Side-chain edits in a minibinder against a bacterial MarR family transcriptional regulator

The target, a MarR family transcriptional regulator: MNLRPMEVRDNTAVAQLIRTSLEEFGLDKPGTVYFDSHLDHLADYYQHQERAAYFVLEDEGQLVGCGGFAPVSDKIAELQKLYVTKNSRGKGYSSRLIKRIFQEARLAGYEQLYLETSTELVTAVAIYQHYGFTALQQPLSNAAGHPAMNIWMIKSLSSDE

The starting minibinder: QEIMSIESLDEEELRVFGNVLLSQPEITPEEKKEARELYDYLSSDPEYKEAFAEILEQLEKII

Here is the predicted structure of the unmutated complex.
């Protein structure tokens, strides 16, 4: 199992994982990541953005997850494009990615991590709260959010991991 | 934007998921659907069926 920064060679597999994940949840529609112009070139997108990073998780040579962060402001990053395959039973793929994102965002000098999601599920909020996120009543003004998102949360990175 | 499936959760996260569903004073139809999905997932694996036996017993009462 290998968790590493995304490289150009990963572009096709990452785009496919994201598209497949969105299709499975009925999110293959306007206003979501599905139609982002950069979706097929995420390695270049994140490598050319200051204080941003994107990671891939491989298991036995296959892409099983991806995720990263980008700046919202000087002290706040946004968790972005976190996706994990269905074949992750008992392997903790999402936990590994989330914890690496926390560590790397803190090392980049951010004090808070922000996320947006489009879920009505109370359990998703509870899982993020387990990771130290707190719900917001409205999006951050500089996040330039996706219109389909209806849950906004923020976490302090200065506390214990 | 991100998506997190039940299959991507570790054991601690699965316990948080189950305990939150079981603590709802009034379960919504959406939460009931999530409880059925969690029940089916945990009961389909012999190791999880054993490890989550108490949560599974409680979930049966609300699904």
């Amino acid at each position: 199992m290998n968790l590493r920064p995304m490289e150009v060679r990963d572009n096709t597999a990452v785009a496919q994982l994201i598209r497949t994940s969105l299709e499975e949840f009925g999110l293959d529609k306007p206003g979501t990541v599905y139609f982002d112009s950069h979706l097929d070139h995420l390695a270049d997108y994140y490598q050319h953005q200051e204080r941003a990073a994107y990671f891939v998780l491989e298991d036995e040579g296959q892409l099983v997850g991806c995720g990263g962060f980008a700046p919202v402001s000087d002290k706040i990053a946004e968790l972005q494009k976190l996706y994990v395959t269905k074949n992750s039973r008992g392997k903790g793929y999402s936990s590994r990615l989330i914890k690496r994102i926390f560590q790397e965002a803190r090392l980049a000098g951010y004090e808070q991590l922000y996320l947006e999601t489009s879920t009505e599920l109370v359990t998703a909020v509870a899982i993020y709260q387990h990771y130290g996120f707190t719900a917001l009543q409205q999006p951050l003004s500089n996040a330039a959010g996706h219109p389909a998102m209806n849950i906004w949360m923020i976490k302090s990175l200065s506390s214990d991991e | 934007q991100e998506i997190m499936s039940i299959e991507s959760l570790d054991e601690e996260e699965l316990r948080v998921f189950g305990n939150v569903l079981l603590s709802q004073p009034e379960i919504t139809p959406e939460e009931k659907k999530e409880a059925r999905e969690l029940y089916d997932y945990l009961s389909s694996d012999p190791e999880y069926k054993e490890a989550f036996a108490e949560i599974l017993e409680q979930l049966e009462k609300i699904i």

Every structure and every effect on binding described here came from a computational prediction, and none was measured.

The binder edit E34->W left predicted binding about where it was. In the binder's second helix, the glutamate had rested against target L121 and hydrogen bonded to target T123, whereas tryptophan only grazed T123. New contacts elsewhere, including one between binder S5 and target F25, may have offset the loss. The starting design remained the incumbent, the best design so far.

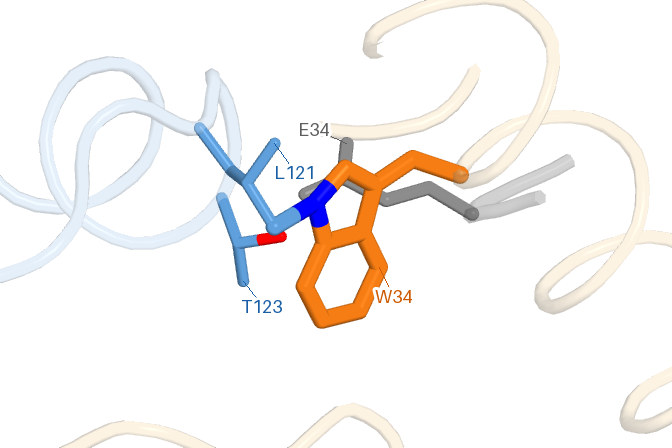
Binder E34->W beside target L121 and T123, with the old side chain in gray, the new one in orange and target residues in blue. Each close-up shows one of several predicted models, with close polar atoms joined by dashes; some don't hold up in repeat predictions, and the text doesn't count them.

At the same position, E34->Q was neither favored nor disfavored by the calculation. Glutamine kept the hydrogen bond to target T123 and leaned on target V122 in place of L121. It has the reach of glutamate without the charge, which suggests that the charge mattered little here. The incumbent kept E34.

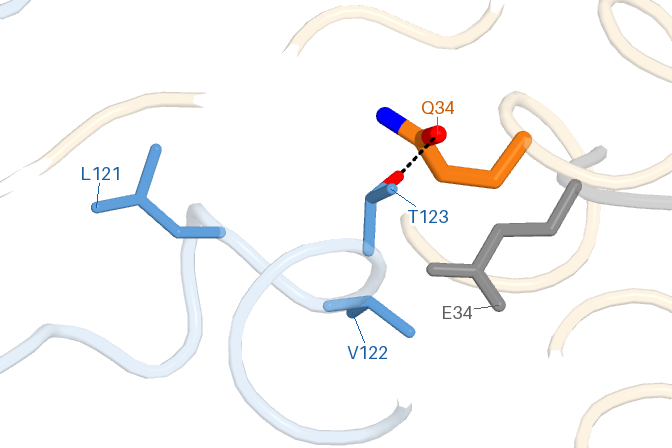
Binder E34->Q with target L121, V122 and T123.

In the binder's N-terminal loop, I3->S made no appreciable difference to predicted binding. Isoleucine had nestled among target S21, L22, F25, L27 and Y83, and serine reached only F25 and Y83. The backbone hydrogen bond to target L82 survived, and binder M4 gained contacts with target I98 and A124, which may explain why so much smaller a side chain was tolerated. The edit was not kept.

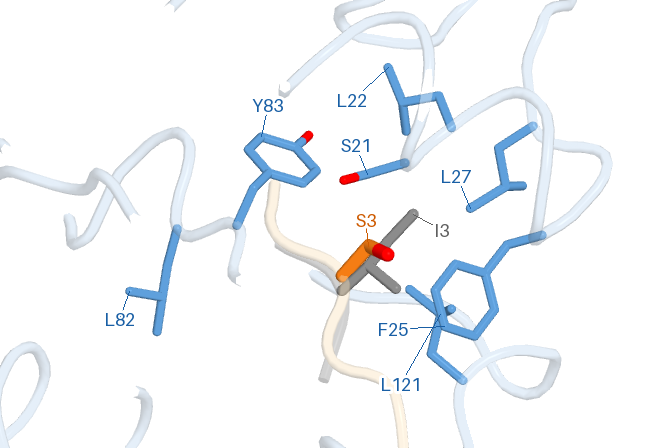
Binder I3->S among target S21, L22, F25, L27, L82 and Y83.

The calculation was indifferent to E31->G in the second helix. Glutamate had lain against target V122, and glycine, with no side chain, made no lasting contact. Binder E34 picked up contact with V122 and a hydrogen bond to its backbone, perhaps covering for its neighbor. The incumbent stood.

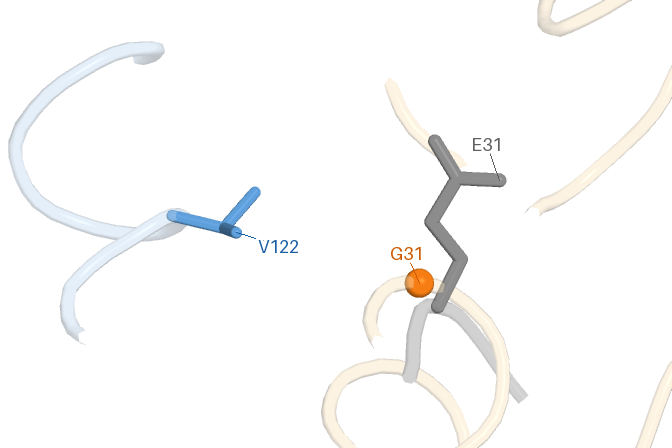
Binder E31->G next to target V122.

The edit L21->H, in the binder's first helix, was predicted to diminish binding and was dropped. Leucine had touched target T123, but the variant could not be placed reliably on the target, so its contacts are unknown. Earlier variants had lost that T123 contact without penalty. One possibility is that the more polar histidine disturbed the binder's own packing.

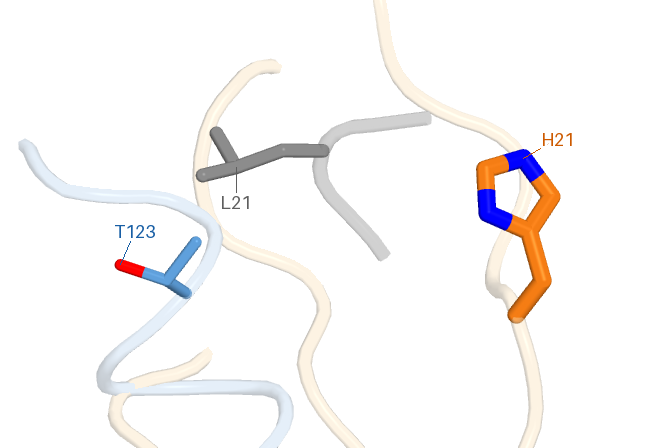
Binder L21->H near target T123, with the variant laid onto the incumbent's pose.

Shortening an acidic side chain in the first helix, E13->D, had a neutral computed effect. Aspartate preserved both the contact and the hydrogen bond with target Y131 and added a hydrogen bond to target S95. Nearby, binder S8 lost its contact with target V84 and gained a backbone hydrogen bond to target Y93. The exchanges appeared to balance, and E13 stayed.

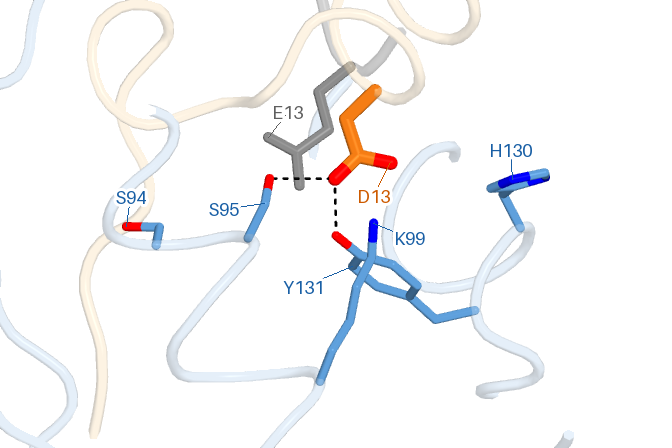
Binder E13->D with target S94, S95, H130 and Y131.

Predicted binding also held level with L9->V, in the loop leading into the first helix. Leucine had pressed against target I127, while the shorter valine merely brushed target G90 and S94. Binder E13 came into contact with I127, possibly making up the difference. The starting design was still the incumbent.

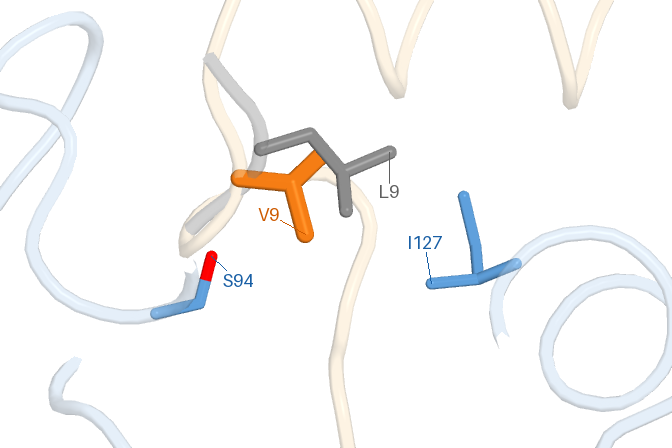
Binder L9->V beside target S94 and I127.

Near the binder's N-terminus, E2->N was predicted to boost binding. Glutamate had sat among target L79, L82 and Y128, hydrogen bonding to target T117 and Y128. Asparagine stayed against the two leucines and instead hydrogen bonded to the backbone of target L79, K81, L82 and E116. An amide can both donate and accept hydrogen bonds, whereas a carboxylate only accepts and is costly to strip of water. A small neutral amide therefore probably suited this mix of hydrophobic side chains and available backbone groups. The variant became the incumbent.

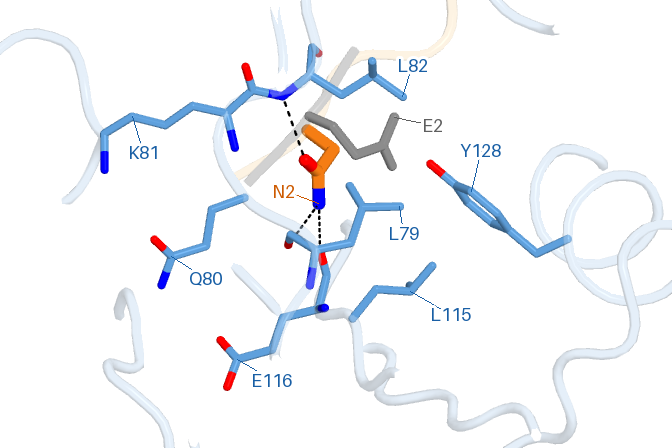
Binder E2->N among target L79, K81, L82, E116 and Y128.

The calculation favored V20->Y, made in the first helix of that new incumbent. Both residues lay against target A126, so the direct contact did little to explain the gain. An aromatic ring can cover more of the helix surface around a small alanine, and the binder may also have settled differently, since its M4 gained contacts with target I98 and A124 while its E12 lost a hydrogen bond to target H130. Y20 was carried forward with N2.

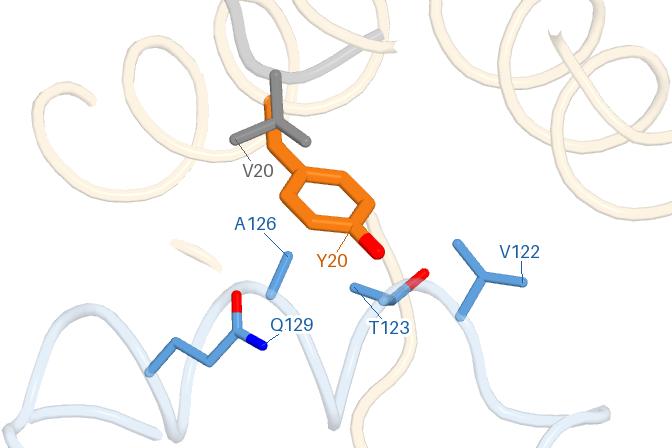
Binder V20->Y with target V122, T123, A126 and Q129.

One helical turn away, F17->V was favored by the calculation as well. Phenylalanine had spread over target V122, T123 and A126, whereas valine met target I127. Binder I6 now reached T123, and binder Y41 gained a hydrogen bond to target R89. With tyrosine already at position 20, a second ring may have crowded this face of the helix, although valine was never tried here without Y20. V17 joined the incumbent.

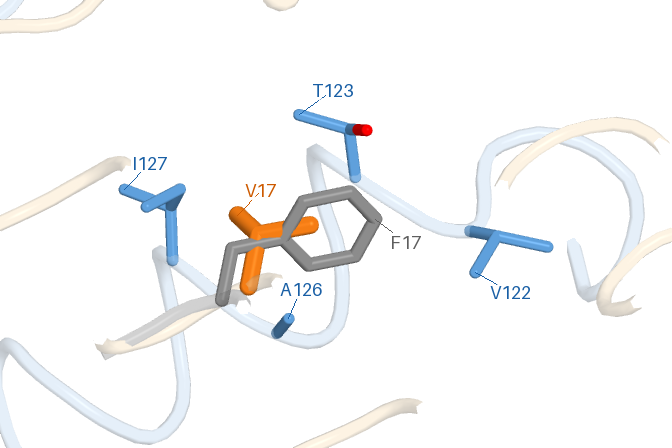
Binder F17->V facing target V122, T123, A126 and I127.

The loop edit L9->H was disfavored by the calculation. Histidine kept leucine's contact with target I127 and added a hydrogen bond to target S94. Farther along the loop, however, binder N2 lost its hold on target L79 and binder M4 lost target A124. The ring may have displaced the loop at a cost that new hydrogen bonds did not repay. L9 was retained.

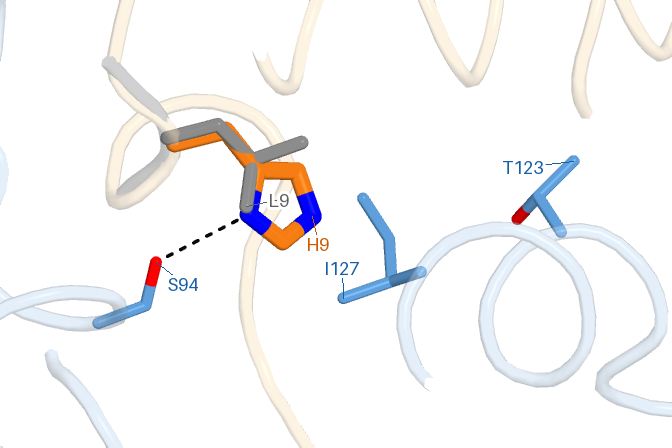
Binder L9->H near target S94, T123 and I127.

With E12->T, early in the first helix, computed binding was essentially unchanged. In the incumbent, glutamate only skimmed target H130, and threonine had no consistent partner on the target. There seemed to be little to lose at this edge of the interface, and the edit was not adopted.

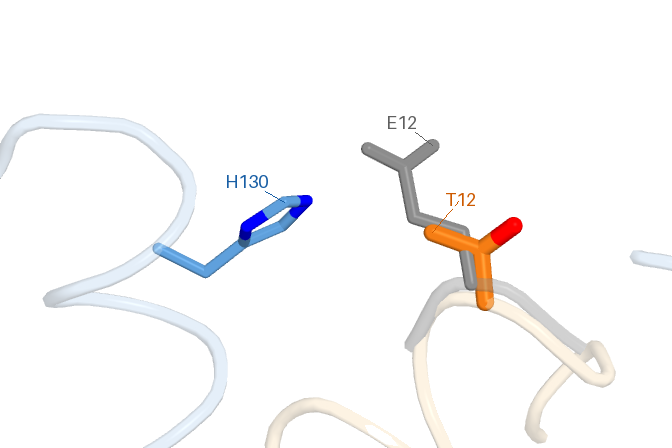
Binder E12->T beside target H130.

The variant carrying I3->V came out even with the incumbent in the calculation. Valine kept contact with target F25 and Y83 and gained target L121, but gave up target L22 and L27 and the backbone hydrogen bond to target L82. Together with the earlier serine, this suggested that position 3 was tolerant of smaller residues despite its many neighbors. The incumbent kept isoleucine.

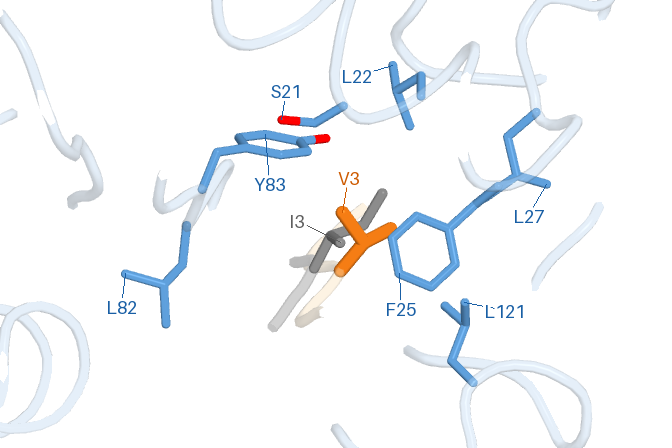
Binder I3->V among target L22, F25, L27, L82, Y83 and L121.

At the binder's first residue, Q1->Y produced no clear shift in predicted binding. Like glutamine, tyrosine touched target T32, V33 and M149 and used its backbone to bond with target K81 and Y83. It lost the hydrogen bond to the V33 backbone, but reached target L22 and L27 and added a backbone bond to target L82. Binder I3 meanwhile lost L22, so part of the new packing may simply have replaced the old. Q1 stayed.

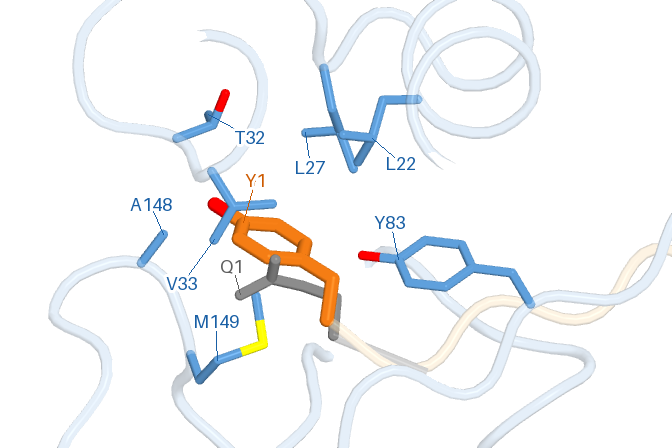
Binder Q1->Y with target L22, L27, T32, V33, Y83 and M149.

Back in the second helix, E34->N was predicted to diminish binding. Glutamate had rested on target V122 and hydrogen bonded to target T123, and the shorter asparagine scarcely reached either. Glutamine's earlier tolerance points to length more than charge. The hydrogen bond alone is unlikely to be the explanation, because tryptophan had lost it without penalty, though in the starting design and with bulk that may have compensated. E34 was retained.

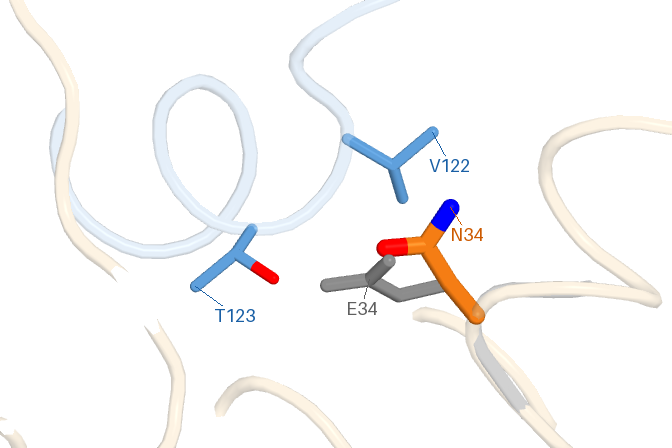
Binder E34->N next to target V122 and T123.

The calculation disfavored D10->L, just ahead of the first helix. Aspartate had lightly touched target G92 and S95, and leucine settled against G92. Contacts were gained elsewhere too, so the contacts do not account for the result. Aspartate often caps the start of a helix and is comfortable in water, and leucine might have forfeited either advantage. The edit was dropped.

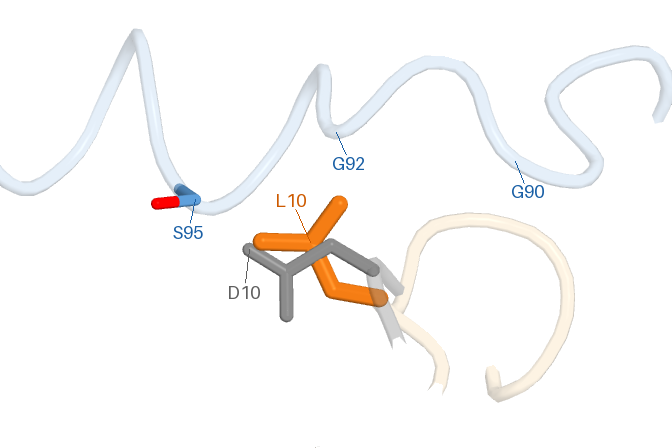
Binder D10->L near target G90, G92 and S95.

Binding was predicted to diminish with N2->M. Methionine touched more of the pocket, adding target Q80, L115 and Y128 to L79 and L82, but could not reproduce asparagine's hydrogen bonds to the backbone of target L79, K81 and L82. Binder Y41 also lost its hold on target R89. Since asparagine outdid both glutamate and methionine, satisfying those backbone groups seemed to matter more than filling the space. N2 remained.

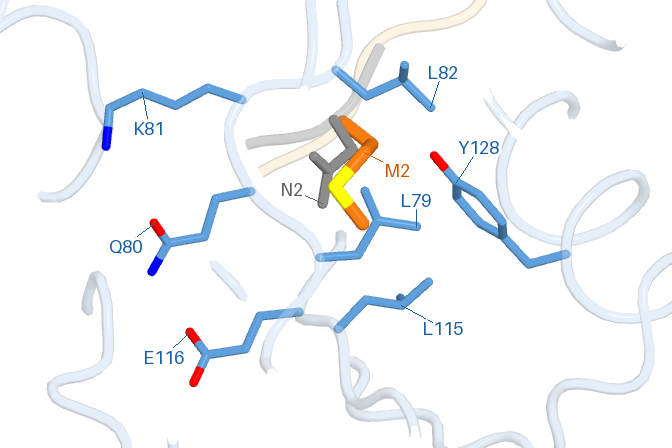
Binder N2->M among target L79, Q80, K81, L82, L115 and Y128.

Another edit at position 9, L9->F, was disfavored by the calculation. Phenylalanine kept target I127 and added target S94, but binder N2 lost its hydrogen bond to the backbone of target L79, as it had with histidine, and binder Y41 lost its bond to target R89. Both rings had fared worse while valine had been neutral in the starting design, which suggests a limit on size or shape here. The incumbent was unchanged.

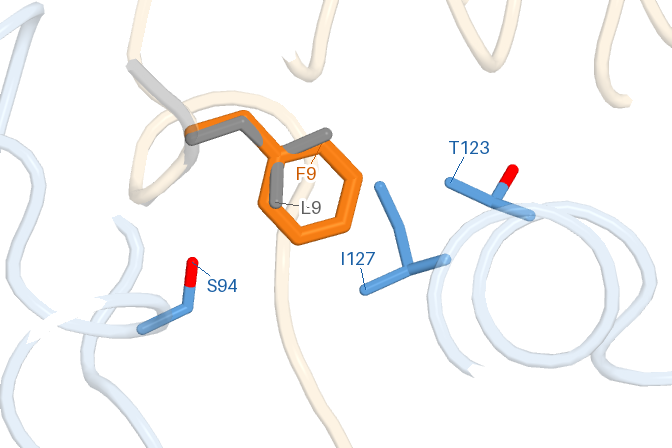
Binder L9->F beside target S94, T123 and I127.

In the second helix, E30->A was predicted to boost binding. Glutamate had made only glancing contact with target E120 and V122, whereas alanine sat against E120. Removing a negative charge beside a target glutamate plausibly relieved repulsion and allowed a closer approach. Binder Y48 also gained a hydrogen bond to the backbone of target G90. The variant became the incumbent.

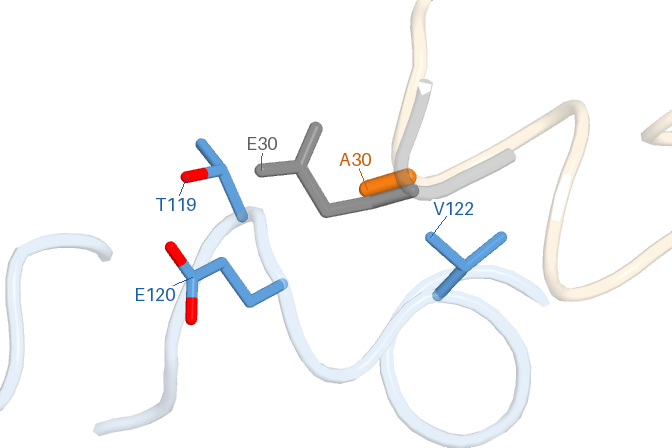
Binder E30->A with target T119, E120 and V122.

That incumbent was the best design overall, combining E2->N, F17->V, V20->Y and E30->A. The calculation favored it over the starting design by a large margin and modelled its interface with confidence.

The final sequence: QNIMSIESLDEEELRVVGNYLLSQPEITPAEKKEARELYDYLSSDPEYKEAFAEILEQLEKII

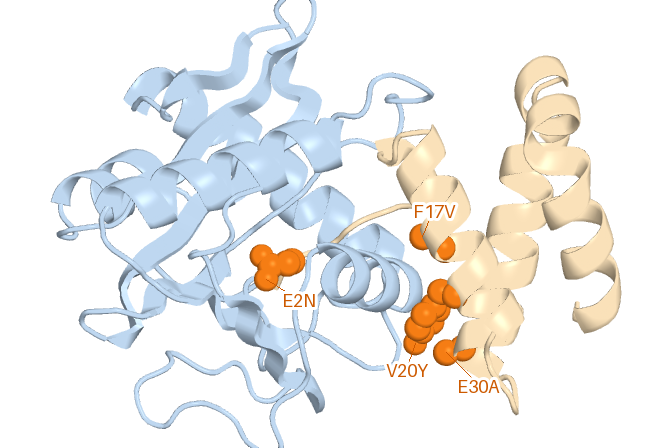
The whole final complex, with the target in pale blue, the binder in pale orange and the side chains that differ from the start as orange spheres.

Taken together, the predictions favored a binder whose N-terminal loop ran along the target backbone around K81 and L82. Binder position 2 did best with a small neutral amide that could hydrogen bond to that backbone, while positions 1 and 3 accepted the alternatives tried. Binder M4 lay among target I98, A124, I127 and Y128, and binder Y41, D45 and Y48 gathered around target R89, but these were never edited, so their requirements remain untested.

Against the target helix running from V122 to Y131, the predictions favored a compact valine at binder position 17 alongside a tyrosine at 20, with a modest aliphatic residue at 9 and leucine kept at 21. They also favored a small uncharged residue at binder position 30, opposite target E120, and at 34 a side chain longer than asparagine near target T123. The choices to avoid, by the same calculations, were glutamate or methionine at 2, a ring at 9, leucine in place of aspartate at 10, histidine at 21, glutamate at 30 and asparagine at 34.